Scientist: A phenylalanine on one of the target's helices stands out at this site, its ring meeting two loops of a nanobody. The target is an ACT domain-containing protein from Acidobacteriota, possibly just one domain of it.

The target sequence is: MAVTKQLSIMLENRGGAFALLCSKFAEKAINILGLMVPDQTGVAPVRLVVSSHEAAKKTLDDLNLKFSEEDVLLVQLSDRPGALGKLTRKLADRDIDLKYAYGTILKGAGRATVVLAVSDIEGAEKIAR

The starting nanobody is: QVQLVESGGGLVQAGGSLRLSCAASGSTFSIIAMGWYRQAPGKERELVAAIVRGGGTVYADSVKGRFTISRDNAKNTVYLQMNSLKPEDTAVYYCNFLLRVLEGGFGQFRFYWGKGTPVTVSS

Folding the sequences together gives this model.
Amino acid sequence: MAVTKQLSIMLENRGGAFALLCSKFAEKAINILGLMVPDQTGVAPVRLVVSSHEAAKKTLDDLNLKFSEEDVLLVQLSDRPGALGKLTRKLADRDIDLKYAYGTILKGAGRATVVLAVSDIEGAEKIAR
Amino acid sequence: QVQLVESGGGLVQAGGSLRLSCAASGSTFSIIAMGWYRQAPGKERELVAAIVRGGGTVYADSVKGRFTISRDNAKNTVYLQMNSLKPEDTAVYYCNFLLRVLEGGFGQFRFYWGKGTPVTVSS
């Protein structure tokens, strides 16, 4: 488990903006560790965790895309039913709110890498050890 | 393992047309994005066109109106229809897929590149 940075990008012009972002990350070989794409861009942000955070920021700046940054947790969970719920209960017992979570789960993986946004990053890091 | 199989390149006269295709096959994956890139001798590789799962597309300014990216999701295949070809379109064309794949017991996001297919447009 590790504290890392997330980028949140509100893509106002749908259609091509997400395609362009993906193409630039491909050109620059920026690895994607976590990705959340809303059903409709412009309603909620696209969320990214990448291996090269500063390179990704430069890419967003070069594309004139506005973004925000937030500390998040990268956690490995069992893909068994209830694994996230168990972690969520541990957080709640310490008054730590789970704002949202997303992951890179494929059926049959056995484990998932999950991004957690929480109200107390330092407290949550200690629990997820 | 995921494999990309490209086809459709070759030699064509200016004003002509070609259709490139690239299919992904192999282990379990889901497709996030697909695209075509090109590299001319002595130049850096550049985006030609890309399409994402939701249907959004982007084109390089130099190819707008002449090239069309499309896909067949059932076949995990991306196409590039190239019309009104010009000598400056001469390059090696590469497909690229962004996939969610199962690797090492984890789901991961990976970019995969084709080996490239040469396109030569003669005047």

Numbering is sequential along each chain, without an antibody scheme. How do they meet?

Colleague: Every structure and outcome here is computed, and none is measured. That ring, target Phe18, contacts binder Ile32 in CDR1 and Val52 in CDR2. The nanobody's framework lies against the same helix, while CDR3 reaches the neighbouring strands and loops.

Scientist: What about a binder mutant with isoleucine in place of Val52, proline in place of Gly107 and tryptophan in place of Phe109?

Colleague: A large predicted loss, with no reliable bound arrangement. In the parent sequence, Val52 touches target Phe18 and Ala19, Gly107's backbone hydrogen-bonds to target Thr104, and Phe109 rests on target Ile32, Gly34, Leu35 and Thr104. Proline could distort CDR3, but the substitutions cannot be judged separately.

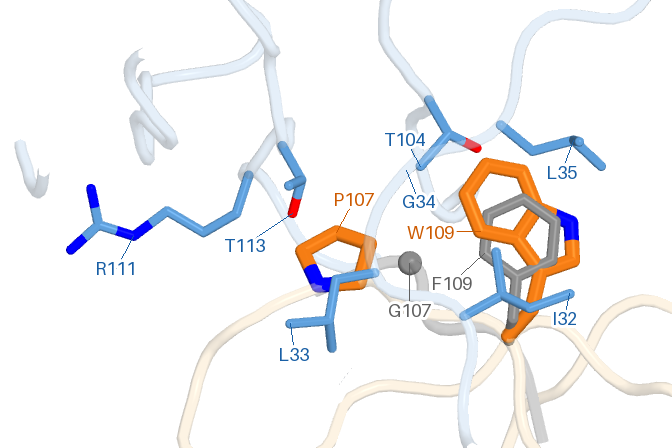
Tryptophan 109 and proline 107 near target Ile32, Leu35 and Thr104, with old side chains gray, new ones orange and target residues blue. Here and below, any dashes link polar atoms that lie close in one sampled model; some don't hold up in repeat predictions, and the text doesn't count them.

Scientist: And isoleucine in place of Gly56, in CDR2?

Colleague: That is expected to reduce affinity sharply. The glycine only grazes target Gly15 and Ala19, and the mutant finds no convincing placement. A branched side chain may lack room, or the loop may need glycine's flexibility.

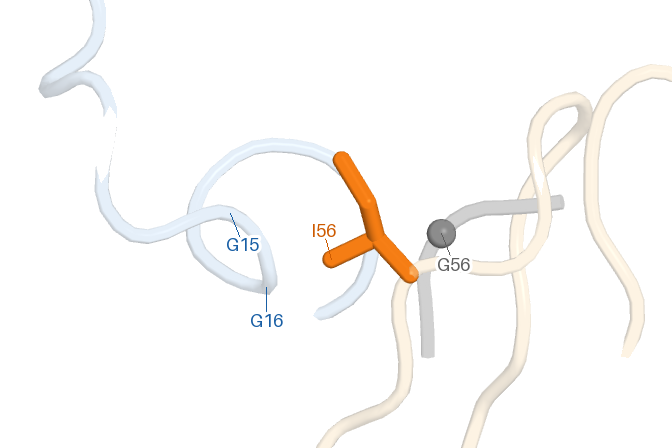
Isoleucine 56 beside target Gly15 and Gly16.

Scientist: What does glycine in place of Ala33 do?

Colleague: It brings a predicted loss. Alanine's methyl rests on target Cys22, whereas glycine makes no lasting contact. Even this small nonpolar contact from CDR1 seems to matter.

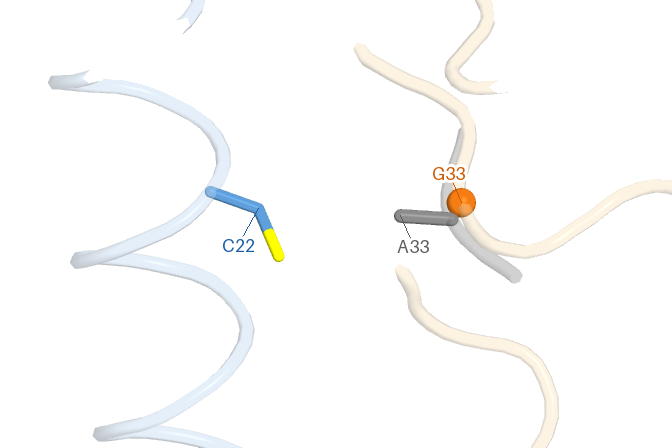
Glycine 33 with target Cys22.

Scientist: Take glutamine in place of Gly56 with isoleucine in place of Leu102.

Colleague: The predicted loss is large. Glutamine hydrogen-bonds to target Asn13, and isoleucine in CDR3 keeps leucine's contact with target Ala109 while adding Leu106. However, binder Phe109 leaves target Thr104. New contacts need not mean a better overall fit.

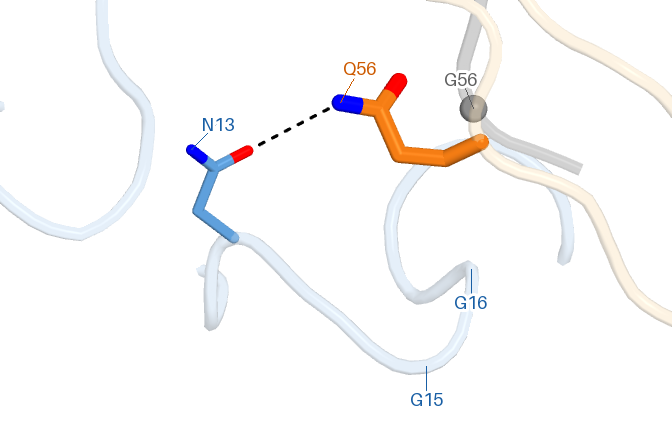
Glutamine 56 near target Asn13, Gly15 and Gly16.

Scientist: How about threonine in place of Gly56, alone?

Colleague: A steep predicted loss, and no trustworthy complex. Nonpolar and polar replacements have now both fared poorly, suggesting that glycine's smallness or backbone freedom is what suits the approach to target Gly15.

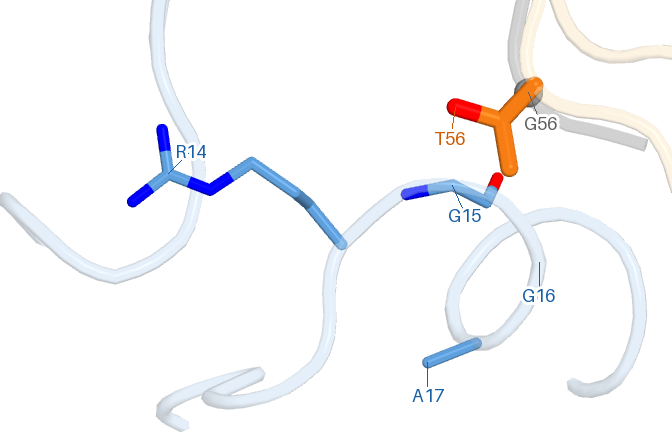
Threonine 56, laid onto the parent's pose, near target Arg14 through Ala17.

Scientist: And lysine in place of Leu102?

Colleague: Affinity is expected to fall. Leucine touches target Ala109, but lysine finds no stable partner, and binder Phe109 slips off target Gly34. A charged tip probably suits this small nonpolar patch poorly.

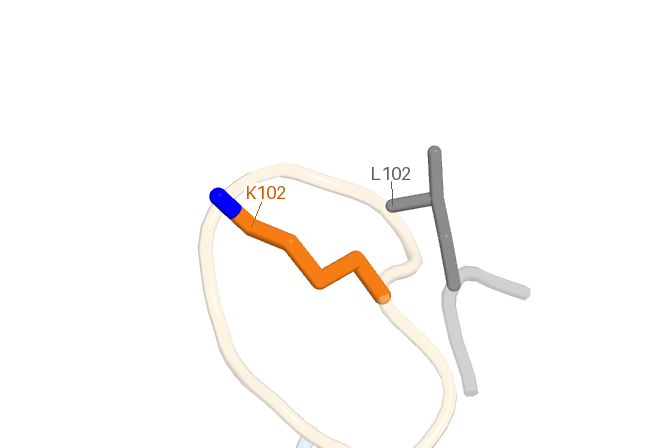
Lysine 102, with the parent laid onto the new pose and no target residue near enough to draw.

Scientist: Consider isoleucine in place of Val52, methionine in place of Gln108 and tryptophan in place of Phe109.

Colleague: They are expected to reduce affinity greatly, leaving no dependable pose. The parent's Gln108 only brushes target Thr104. The other substitutions enlarge side chains already seated on the target, as in the first mutant, so crowding is plausible but unproven.

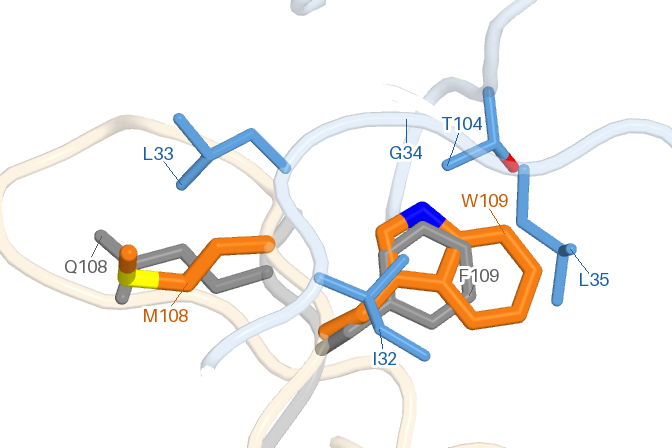
Tryptophan 109 and methionine 108 near target Ile32 through Leu35 and Thr104.

Scientist: What of phenylalanine in place of Ala33, isoleucine in place of Asn96 and tyrosine in place of Leu102?

Colleague: A predicted gain, making this the parent sequence. Phenylalanine covers target Ala19, Cys22 and Ser23, where alanine reached only Cys22. Isoleucine, like asparagine, just skims target Ala26, and tyrosine trades target Ala109 for a faint touch on Leu106. In the framework, Tyr37 gains a hydrogen bond to target Glu27 but stops packing against Ser23, and Trp113 leaves target Ala26. Broader coverage of the helix may explain the gain, though no substitution is isolated.

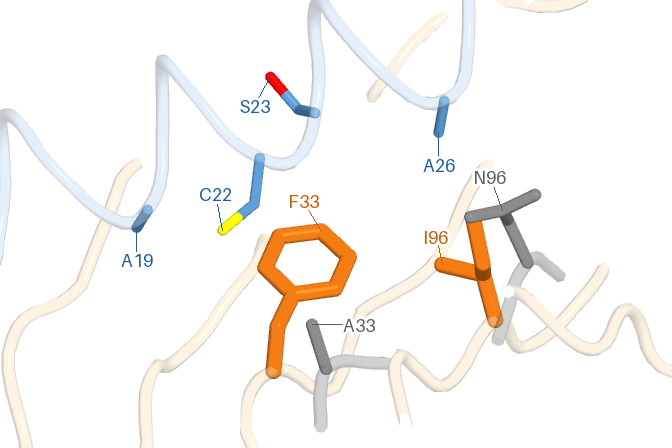
Phenylalanine 33 and isoleucine 96 with target Ala19, Cys22, Ser23 and Ala26.

Scientist: And asparagine in place of Arg100, in CDR3?

Colleague: This is expected to enhance affinity, and it carries forward. Arginine hardly touches target Gly103, and asparagine hardly touches target Leu106, so the benefit looks indirect. Binder Gly107's backbone now hydrogen-bonds to target Thr113, Gln108 meets target Leu33, and Phe109 bonds backbone to backbone with target Ile32. Binder Leu98 loses target Ile32 and Phe109 loses target Gly34, but the shorter, neutral side chain may let the loop settle better.

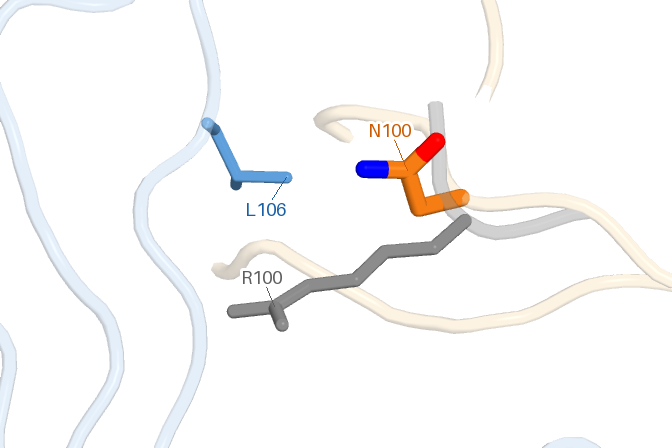
Asparagine 100 near target Leu106, with the parent laid onto the new pose.

Scientist: Suppose we have glutamine in place of Gly105, threonine in place of Gly107 and leucine in place of Phe111.

Colleague: A large loss is predicted, without a credible docking. The parent's Gly105 grazes target Gln76, Gly107 bonds to target Thr113, and Phe111 lies on target Phe25 and Ala26. Stiffening CDR3 or removing that ring could each be responsible.

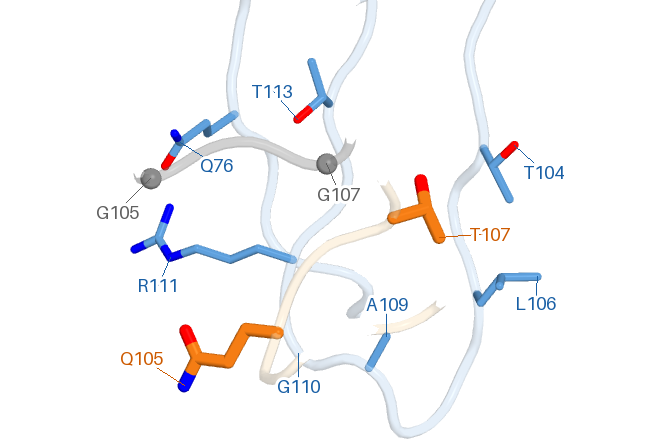
Threonine 107 and glutamine 105 near target Gln76, Arg111 and Thr113.

Scientist: What about leucine in place of Ile96 and valine in place of Gln108?

Colleague: Expected affinity drops a long way. Leucine loosens the contact isoleucine now makes with target Ala26, and valine loses glutamine's hold on target Leu33. Binder Phe106 gains target Arg111, but the backbone bonds from Gly107 and Phe109 disappear, as does Arg110's contact with target Asn31. CDR3 appears to shift.

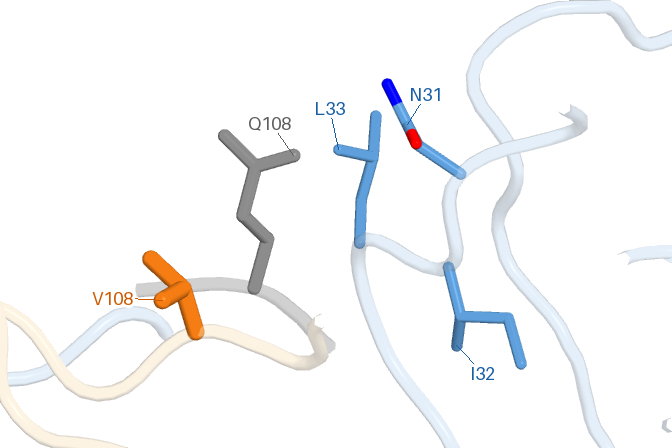
Valine 108 near target Asn31, Ile32 and Leu33.

Scientist: And isoleucine in place of Val58, in CDR2?

Colleague: No real change is predicted, so the parent sequence stays. Both side chains sit on target Ala19 and Leu20, and the extra carbon finds no new partner.

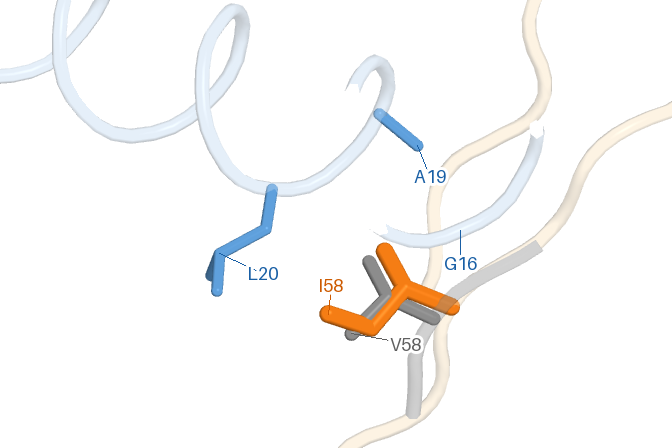
Isoleucine 58 with target Gly16, Ala19 and Leu20.

Scientist: How do leucine in place of Ala50, leucine in place of Thr57 and tryptophan in place of Tyr102 fare?

Colleague: They give a heavy predicted loss and an uncertain placement. The parent's Ala50 and Thr57, in CDR2, both skim target Ala19, while Tyr102 now rests on target Leu106 and Ala109. Every substitution adds bulk, so any might crowd the interface.

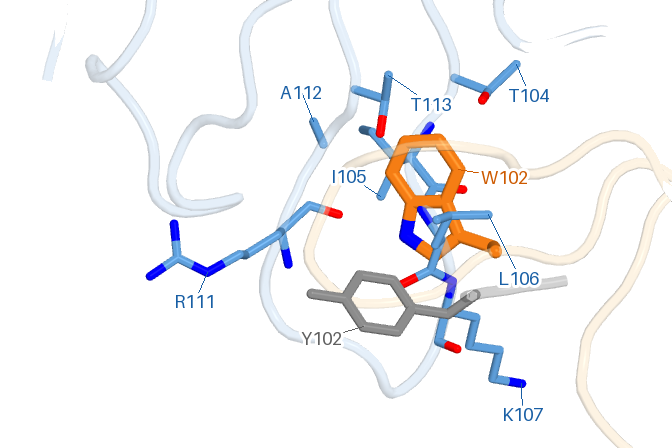
Tryptophan 102, laid onto the parent's pose, near target Leu106, Lys107 and Arg111.

Scientist: And arginine in place of Ala50 with leucine in place of Arg110?

Colleague: These are expected to reduce affinity severely, and no secure pose emerges. A long, charged side chain may not fit beside target Ala19, although replacing Arg110, which touches target Asn31 from CDR3, could contribute.

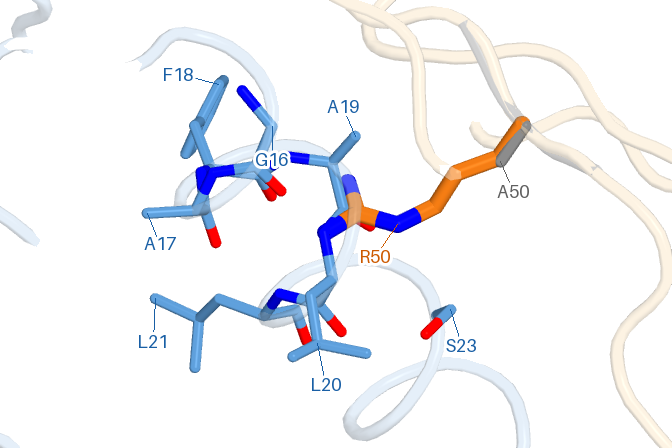
Arginine 50, laid onto the parent's pose, against target Gly16 through Leu21 and Ser23.

Scientist: Take leucine in place of Tyr102 and leucine in place of Phe109.

Colleague: Predicted affinity holds level, and neither is kept. Leu102 retains target Ala109 but loses Leu106. Leu109 keeps target Ile32 and Thr104 and adds Gly34, while losing the backbone bond. Other CDR3 contacts come and go, so neither ring seems essential.

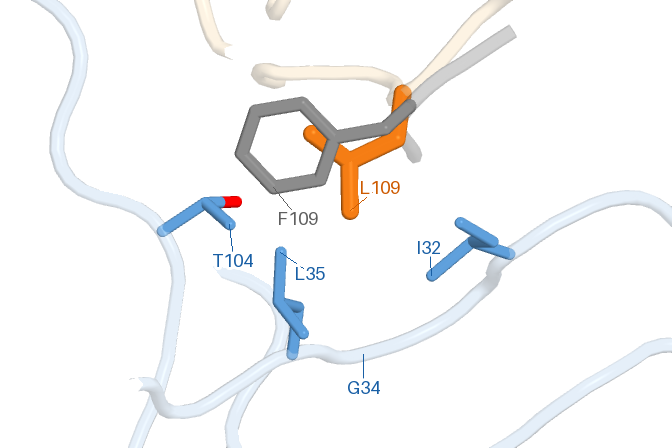
Leucine 109 with target Ile32, Gly34, Leu35 and Thr104.

Scientist: What about histidine in place of Val58 and tryptophan in place of Phe109?

Colleague: The prediction is essentially unchanged, so the parent stands. Histidine keeps target Leu20 but loses Ala19. Tryptophan preserves the packing and backbone bond with target Ile32, exchanging Thr104 for Leu35. It can therefore fit here, which cautions against blaming it alone for the earlier losses.

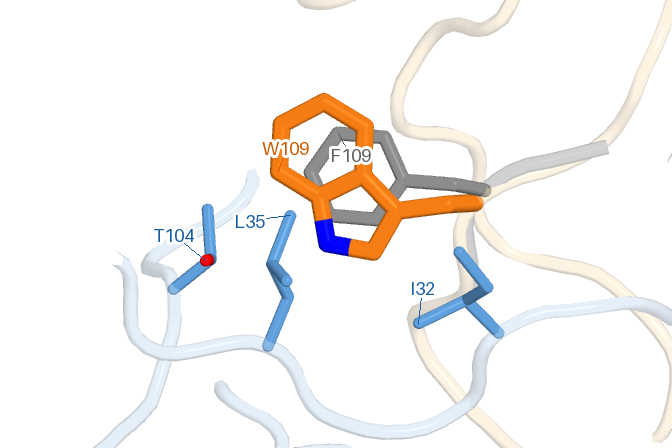
Tryptophan 109 with target Ile32, Leu35 and Thr104.

Scientist: And valine in place of Tyr102 with threonine in place of Phe106?

Colleague: Neither gain nor loss is predicted, and the parent remains. Valine keeps target Leu106 and Ala109, while threonine gives up target Leu74 and merely brushes Ala109 and Arg111. Binder Gly105 and Gly107 form backbone bonds with target Arg111, perhaps offsetting lost contacts with target Asn31, Ile32 and Leu33.

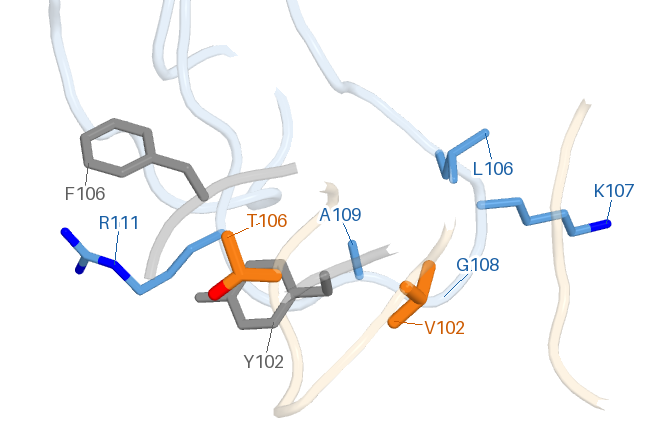
Valine 102 and threonine 106 near target Leu106, Ala109 and Arg111, with the parent laid onto the new pose.

Scientist: What follows from serine in place of Arg53 and lysine in place of Arg110?

Colleague: A predicted gain, and both are kept. Arg53 in CDR2 has no consistent partner, and serine only grazes target Val37. Lysine loses arginine's contact with target Asn31. Elsewhere, binder Leu98 regains target Ile32 and Asn100 settles on target Thr104 and Ile105, while contacts with target Leu33, Leu106 and Thr113 fade. The substituted residues' own contacts do not explain the gain.

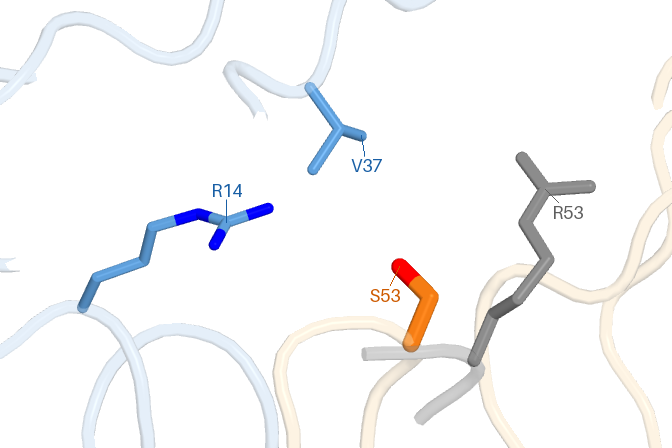
Serine 53 near target Arg14 and Val37.

Scientist: Which design is best overall?

Colleague: That one, with a large predicted gain over the start and a confidently modelled interface. It carries Phe33, Ser53, Ile96, Asn100, Tyr102 and Lys110.

Its sequence is: QVQLVESGGGLVQAGGSLRLSCAASGSTFSIIFMGWYRQAPGKERELVAAIVSGGGTVYADSVKGRFTISRDNAKNTVYLQMNSLKPEDTAVYYCIFLLNVYEGGFGQFKFYWGKGTPVTVSS

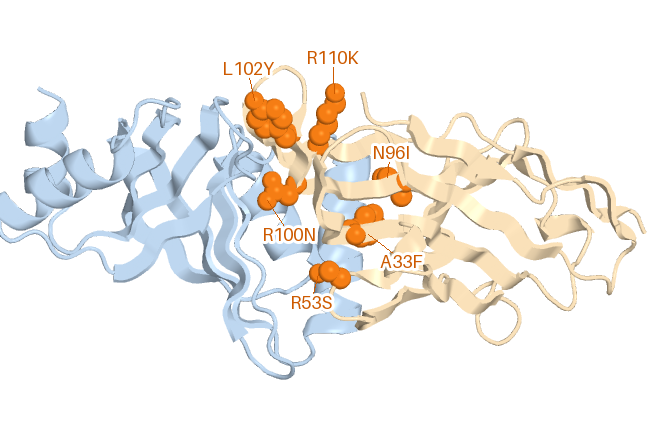
The final complex, with target pale blue, binder pale orange and side chains that differ from the start as orange spheres.

Scientist: So what does this target want from a binder?

Colleague: The predictions favor nonpolar coverage of its helix from Phe18 to Ala26, supplied by binder Ile32, Phe33, Val52, Val58 and Phe111, with Tyr37 hydrogen-bonding to target Glu27. Around target Ile32 through Leu35, they favor binder Leu98 and a sizeable hydrophobic residue at 109, whether phenylalanine, leucine or tryptophan.

In CDR3, neutral asparagine is preferred to arginine at 100 and ends up bonding to the backbone of target Ile105. Position 102 accepts tyrosine, leucine or valine, and Gly105 and Gly107 pair with the backbone of target Arg111.

The predictions argue against replacing binder Gly56, shrinking position 33 to glycine or putting lysine at 102. More tentatively, since the evidence comes from combined substitutions, they favor keeping position 50 small and leaving Val52, Gly105 and Gly107 alone.